The binder covered a surface of the transketolase-like pyrimidine-binding domain-containing protein from the Patescibacteria group where a nonpolar, glycine-rich helix face lay between exposed loops and an acidic patch. All structures and outcomes described here were computed predictions, and none was tested experimentally.

Target sequence: MPDLRKAFFDYMSEIAKNDKSVILLVGDLGFSFVEEYAEKYPKQFINTGCIEQSLIGIAAGLARGGKKPYVYSGSIFLIARAYEQIRDDIAFNNTNVKLCGTGASQFLGFSHNWIGNENEEDLLKNLPNIKRFYPQSEIELKQALMSEGCAYVRL

Starting binder, a 73-residue minibinder: QSPLNPDSKRLVAEGYADYVVYRVERYRRDGYSNDELFDIAMRRVRRVLKALGADDPDIIAYARRILREEFRQ

Modelled complex:
Amino acid sequence: MPDLRKAFFDYMSEIAKNDKSVILLVGDLGFSFVEEYAEKYPKQFINTGCIEQSLIGIAAGLARGGKKPYVYSGSIFLIARAYEQIRDDIAFNNTNVKLCGTGASQFLGFSHNWIGNENEEDLLKNLPNIKRFYPQSEIELKQALMSEGCAYVRL
Amino acid sequence: QSPLNPDSKRLVAEGYADYVVYRVERYRRDGYSNDELFDIAMRRVRRVLKALGADDPDIIAYARRILREEFRQ
């Protein structure tokens, strides 16, 4: 299976180079890949740490102002912690934000992972407008990240 | 944990100010004046900027300018 996290940051570097309205916002994850991107594109990068509720709000505001924000964080934090903001500020108005969730190592335990039968699809499928992508290749990943309007992309 | 770089601080202020404008605009139907909406929005922006370590005076001034333009009378 391809490493979609590396492919994600490679693609983000590609589009950031050619479009100054592209903004990558991260939670406190993806440390090494994030640092590399942040060094190359400091004017197109925000790391707010573990405050996903504010992160989603910032992204929504940037999108309303004409920017193209991509939010990268752990899928459980991104979706569960900020569900109200996603529902109200992204999905309801089809705000042009890409929400990019990643999994964590099983050794980080229940606090970093979906548990039991839960998954992000069950939380998101009933929200309006938000497209949901589960890419299995770099080509599918790029198609998801180029989609119009609000989207969730599971890496 | 790591401090936001100066460009990131400006993006945070811009994004969050626009976001707060969107969130507080509905209070206008409840009779809130532009000055009251400005005050509510400024308090929310300052709080988040402080929490993110982005409450430098020039960043707060930038956010204030954005909010003044949105709520002018």

The binder's first helix supplied most contacts, with others from the preceding loop and the second helix. Each candidate was made from, and compared with, the working design, meaning the best so far.

## Candidate 1

Alanine in place of Tyr22, in the first helix, left predicted affinity about unchanged. The tyrosine had packed against target Arg64 and hydrogen-bonded to target Asn93, whereas alanine only grazed Arg64. Those contacts appeared dispensable, and the starting binder remained the working design.

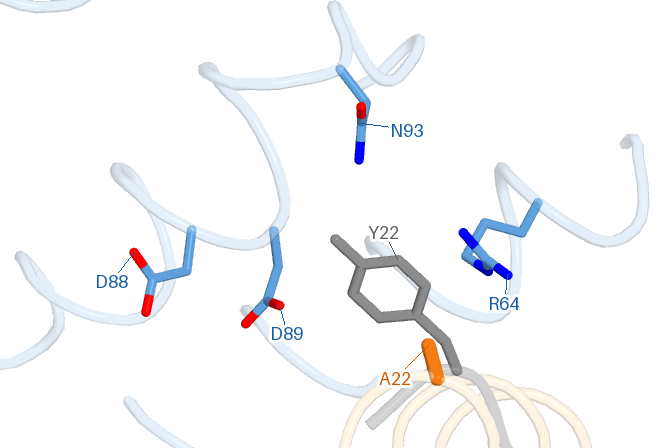
Alanine in place of Tyr22 near target Arg64, Asp88, Asp89 and Asn93, with the old side chain gray, the new one orange and target residues blue. Here and below, any dashes link polar atoms that lie close in one sampled model; only those that persist from model to model count as bonds in the text.

## Candidate 2

With alanine in place of loop residue Leu4 and valine in place of first-helix Leu11, predicted affinity stood far below that of the working design. The leucines had rested on target Asn47 and on target Ile23 and Ile46, respectively. The candidate could not be placed reliably on the target. Shorter side chains may have left gaps, though neither change was isolated.

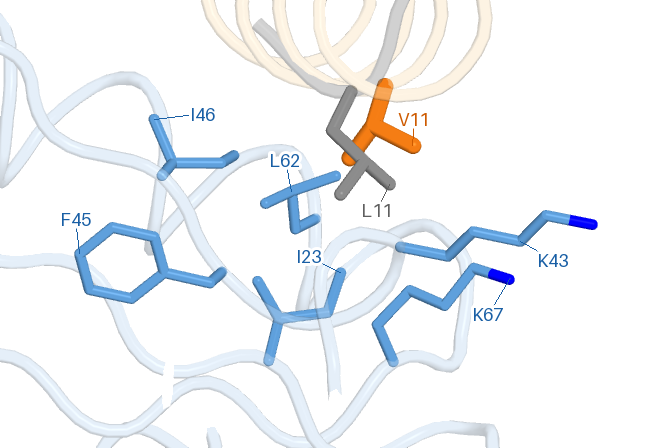
Valine in place of Leu11, with target Ile23, Ile46 and Leu62 among the surrounding residues.

## Candidate 3

When leucine was put in place of Gly15 and glutamine in place of Tyr22, both in the first helix, predicted binding fell sharply and no dependable arrangement emerged. Gly15 had lightly touched target Gly57, Ile58, Gly61 and Leu62. Since Tyr22 had already proved replaceable, crowding by leucine was the likelier cause.

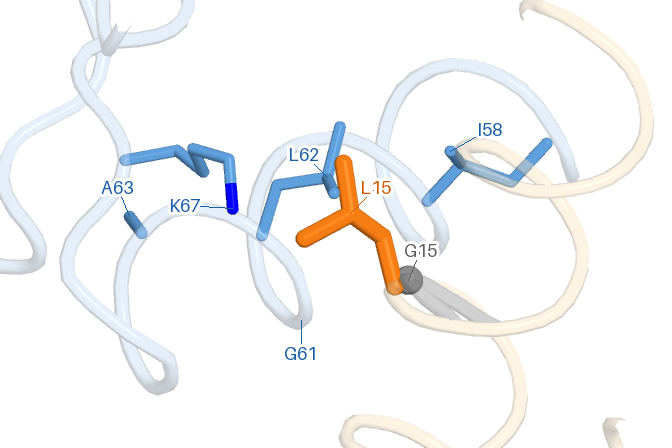
Leucine in place of Gly15, laid onto the earlier design's pose beside target Ile58, Gly61 and Leu62.

## Candidate 4

Leucine in place of Asp18, in the first helix, was predicted to be a large improvement. Both side chains packed against target Gly61. Glycine leaves a flat surface with no charge to complement, so covering it with leucine plausibly avoided the cost of stripping water from a carboxylate. Binder Tyr22 also gained packing on target Asp89, while binder Leu4 loosened from target Asn47. This became the working design.

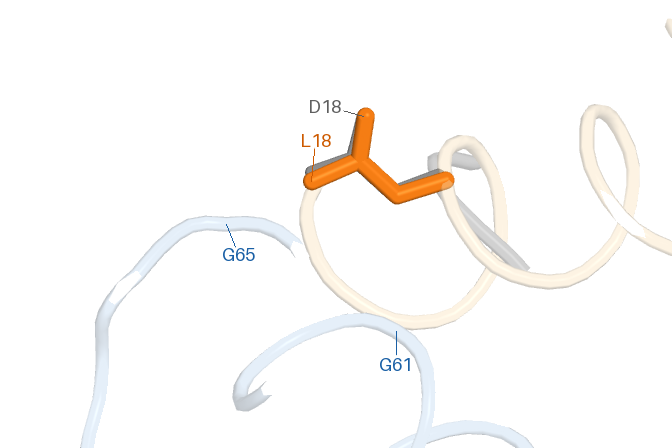
Leucine in place of Asp18 beside target Gly61 and Gly65.

## Candidate 5

Threonine in place of Leu4 and phenylalanine in place of Gly15 brought a steep decline in predicted affinity, with no trustworthy model of the complex. Leu4 had by then only brushed target Ile46, Asn47 and Thr48. The more probable difficulty was fitting an aromatic ring where the binder's glycine closely approached the target helix.

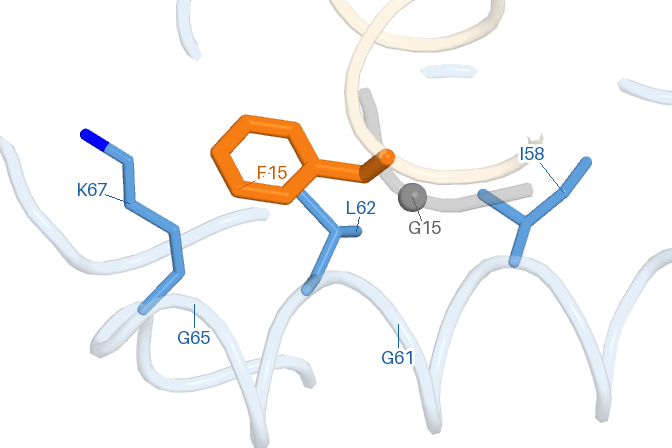
Phenylalanine in place of Gly15 near target Ile58, Gly61 and Leu62.

## Candidate 6

With threonine in place of Leu4 and tryptophan in place of first-helix Tyr16, predicted affinity stood level with that of the working design. Tryptophan extended the tyrosine's packing on target Ile58 to target Ser54 and Gly57, but threonine made no lasting contact and binder Leu52 loosened from target Thr48. The pair was not kept, although tolerance of threonine here further implicated phenylalanine in the preceding candidate.

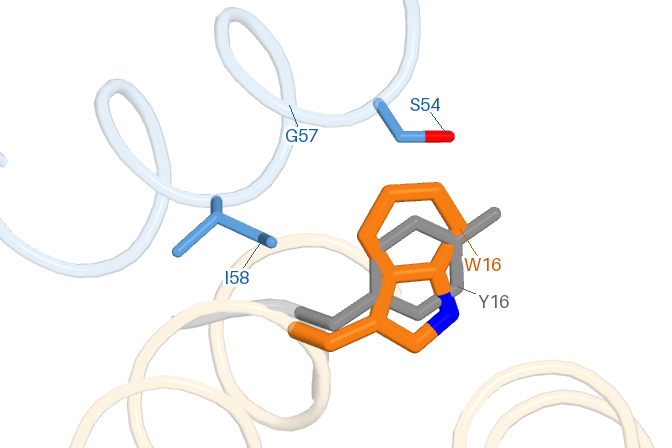
Tryptophan in place of Tyr16 beside target Ser54, Gly57 and Ile58.

## Candidate 7

On introducing arginine in place of Tyr22 and lysine in place of second-helix Val48, predicted binding went up. Lysine hydrogen-bonded to target Ser54, which valine had scarcely reached. Arginine gave up the tyrosine's packing and its hydrogen bonds to target Asp88 and Asn93, only skimming target Asp89, Phe92 and Asn93. Binder Tyr19 also lost its hydrogen bond to target Asp89. The new bond or added positive charge near the acidic patch may have helped, but the contributions were inseparable. Both changes entered the working design.

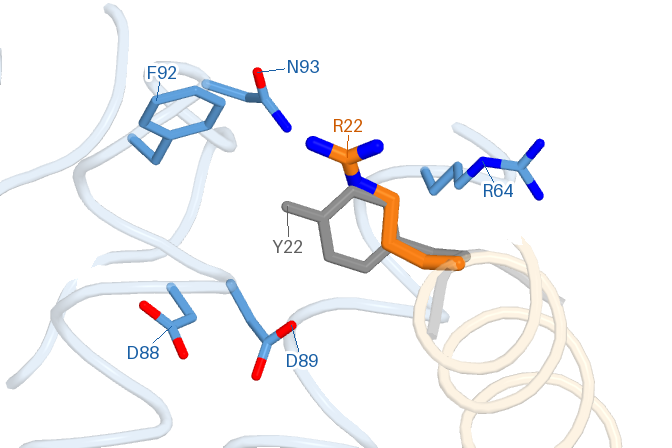
Arginine in place of Tyr22 near target Arg64, Asp88, Asp89, Phe92 and Asn93.

## Candidate 8

Isoleucine in place of Leu4 was predicted to make little difference. It packed on target Thr48, as leucine did in the working design, consistent with their similar size and nonpolar character. Binder Asp7 gained packing on target Pro42, and binder Val12 lost it on target Ile58. The change was set aside.

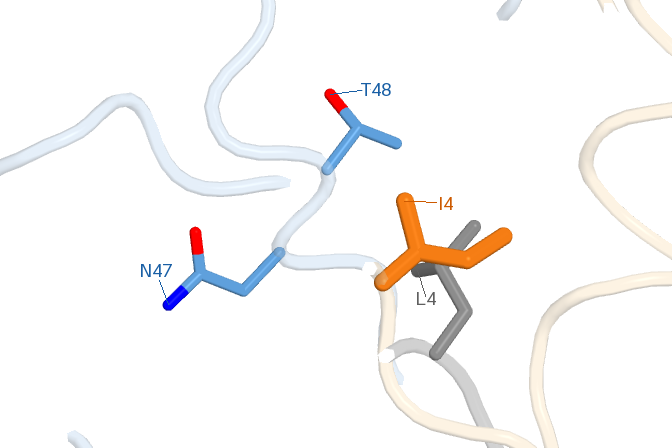
Isoleucine in place of Leu4 beside target Asn47 and Thr48.

## Candidate 9

Arginine in place of Glu14 and tyrosine in place of Arg23, both in the first helix, produced a decline in predicted affinity. Glu14 had packed on target Leu62 and paired with target Lys67; arginine instead hydrogen-bonded to the backbone of target Gly65. Tyrosine replaced salt bridges to target Glu84 and Asp89 with no persistent contact. Lost charge pairing at either position could explain the result.

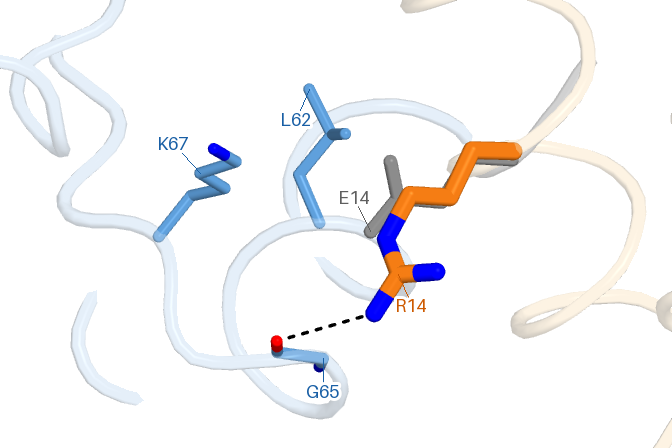
Arginine in place of Glu14 near target Leu62, Gly65 and Lys67.

## Candidate 10

After isoleucine was put in place of second-helix Leu52, predicted affinity stood about where it had been. Leucine had lightly touched target Thr48, Cys50 and Ile58, while isoleucine packed against Thr48. This conservative rearrangement apparently added little and was not retained.

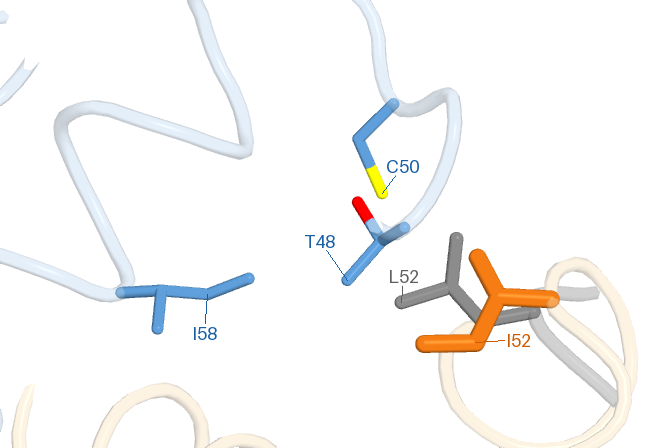
Isoleucine in place of Leu52 near target Thr48, Cys50 and Ile58.

## Candidate 11

With methionine in place of Gly15 and histidine in place of Leu52, predicted binding dropped greatly, and the binder's position was uncertain. Both original residues had only lightly touched the target, including its Ile58. Histidine may have contributed, but every candidate that enlarged Gly15 had fared similarly, suggesting too little room even for flexible methionine.

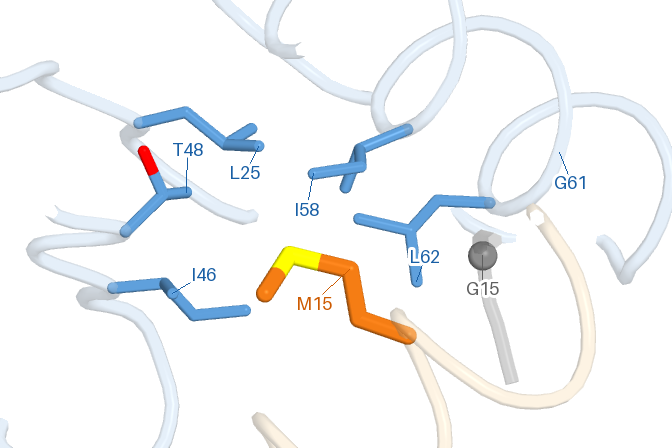
Methionine in place of Gly15 near target Ile46, Ile58, Gly61 and Leu62.

## Candidate 12

Glutamate in place of both Arg46 and Lys50, in the second helix, was predicted to be neutral. Neither position held a contact with the target before or after, which probably explained why reversing their charges mattered so little. The working design stayed as it was.

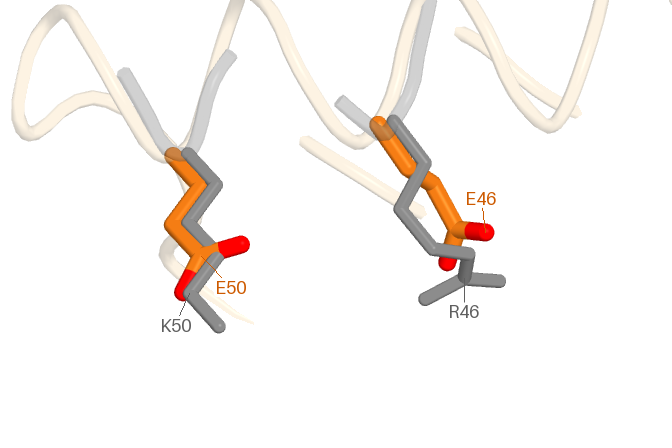
Glutamate in place of Arg46 and Lys50, with no target residue close enough to be drawn.

## Candidate 13

Glutamine in place of both Leu4 and Glu14 gave no clear departure from the working design's predicted affinity. Gln4 merely grazed target Asn47 and Thr48, where leucine had packed on the latter. Gln14 preserved packing on target Leu62 but lost the salt bridge to target Lys67, suggesting that this bridge was not essential. Neither change was adopted.

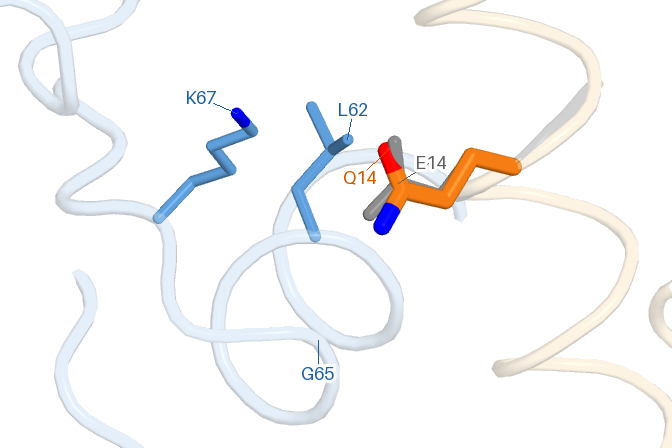
Glutamine in place of Glu14 near target Leu62, Gly65 and Lys67.

## Candidate 14

With threonine in place of N-terminal Gln1 and alanine in place of Tyr16, predicted affinity stood below that of the working design. Threonine brushed target Asp28 just as glutamine had, whereas alanine lost the packing on target Ile58, making the missing ring the likelier cause. Binder Tyr19 regained its hydrogen bond to target Asp89, but binder Arg23 and Lys48 lost their bonds to target Glu84 and Ser54, respectively.

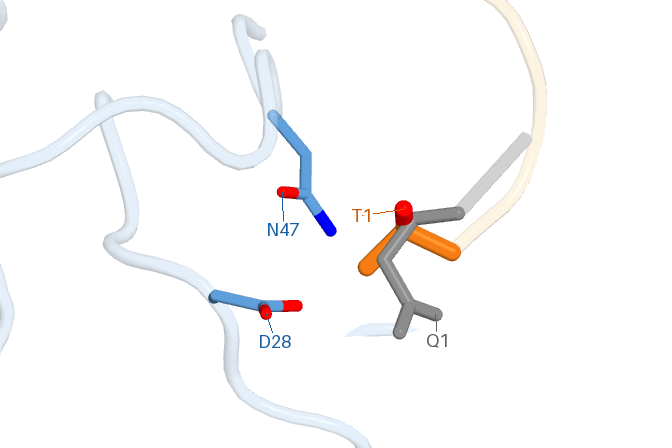
Threonine in place of Gln1 near target Asp28 and Asn47.

## Candidate 15

When alanine was put in place of Ser8 and arginine in place of Glu25, both in the first helix, predicted binding rose. Alanine gave up the serine's hydrogen bond to the backbone of target Phe45. Arginine sat near the like-charged target Arg64, where glutamate had made no regular contact. Apart from added packing of binder Lys48 on target Ser54, the contacts did not explain the gain, although alanine may have stabilized the helix. Both changes were carried forward.

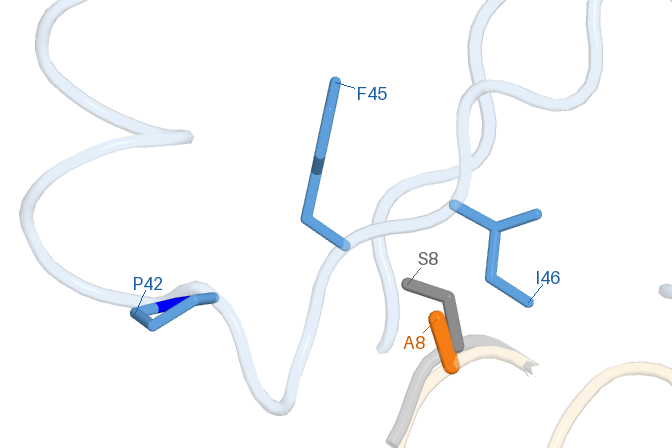
Alanine in place of Ser8 beside target Pro42, Phe45 and Ile46.

## Candidate 16

Histidine in place of both Tyr16 and Arg23 was predicted to be a setback. His16 scarcely reached target Ile58, on which tyrosine had packed. His23 made a hydrogen bond to target Asp89, replacing salt bridges to that residue and target Glu84. Binder Leu11 also lost packing on target Leu62. Histidine, shorter and usually uncharged, may have served poorly at either position, and the pair was dropped.

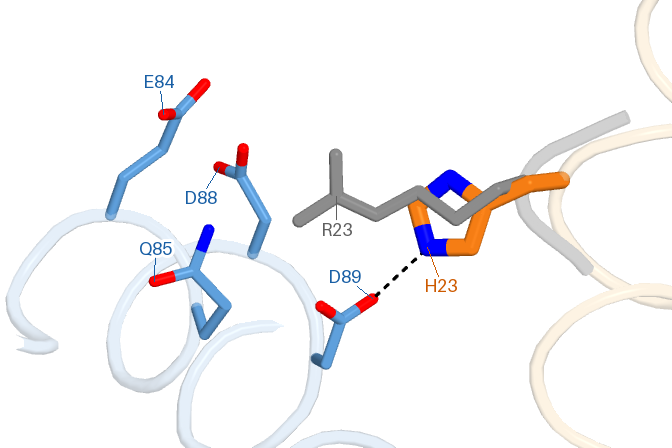
Histidine in place of Arg23 near target Glu84, Gln85, Asp88 and Asp89.

## The final design and the target's preferences

Candidate 15 was the best overall, with predicted binding far stronger than that of the starting binder. It carried Ala8, Leu18, Arg22, Arg25 and Lys48.

Final binder: QSPLNPDAKRLVAEGYALYVVRRVRRYRRDGYSNDELFDIAMRRVRRKLKALGADDPDIIAYARRILREEFRQ

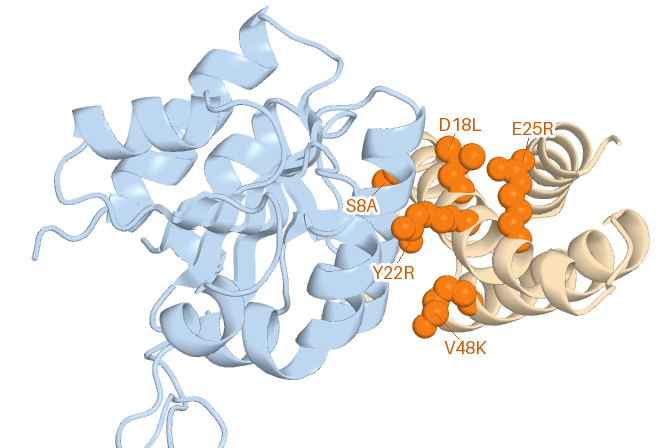
The final complex, with the target pale blue, the binder pale orange and side chains differing from the start as orange spheres.

The predictions favored nonpolar coverage of the target's glycine-rich helix, most clearly binder Leu18 over target Gly61, with Gly15 left small. They also favored a large aromatic residue at binder position 16 against target Ile58, and keeping binder Leu11 against target Ile23, Ile46 and Leu62. Binder Val12 and Tyr19 extended this packing but were never varied.

At the acidic patch, the predictions favored positive charge. In the final model, binder Arg23 paired with target Glu84 and Asp89, and binder Arg22 had also come to pair with Asp89. Binder Lys48 supplied a hydrogen bond to target Ser54. Binder positions 4, 46 and 50 appeared permissive. The changes to avoid, each inferred from paired substitutions, were bulk at Gly15, smaller side chains at Leu11 or Tyr16, and loss of the charge on Arg23.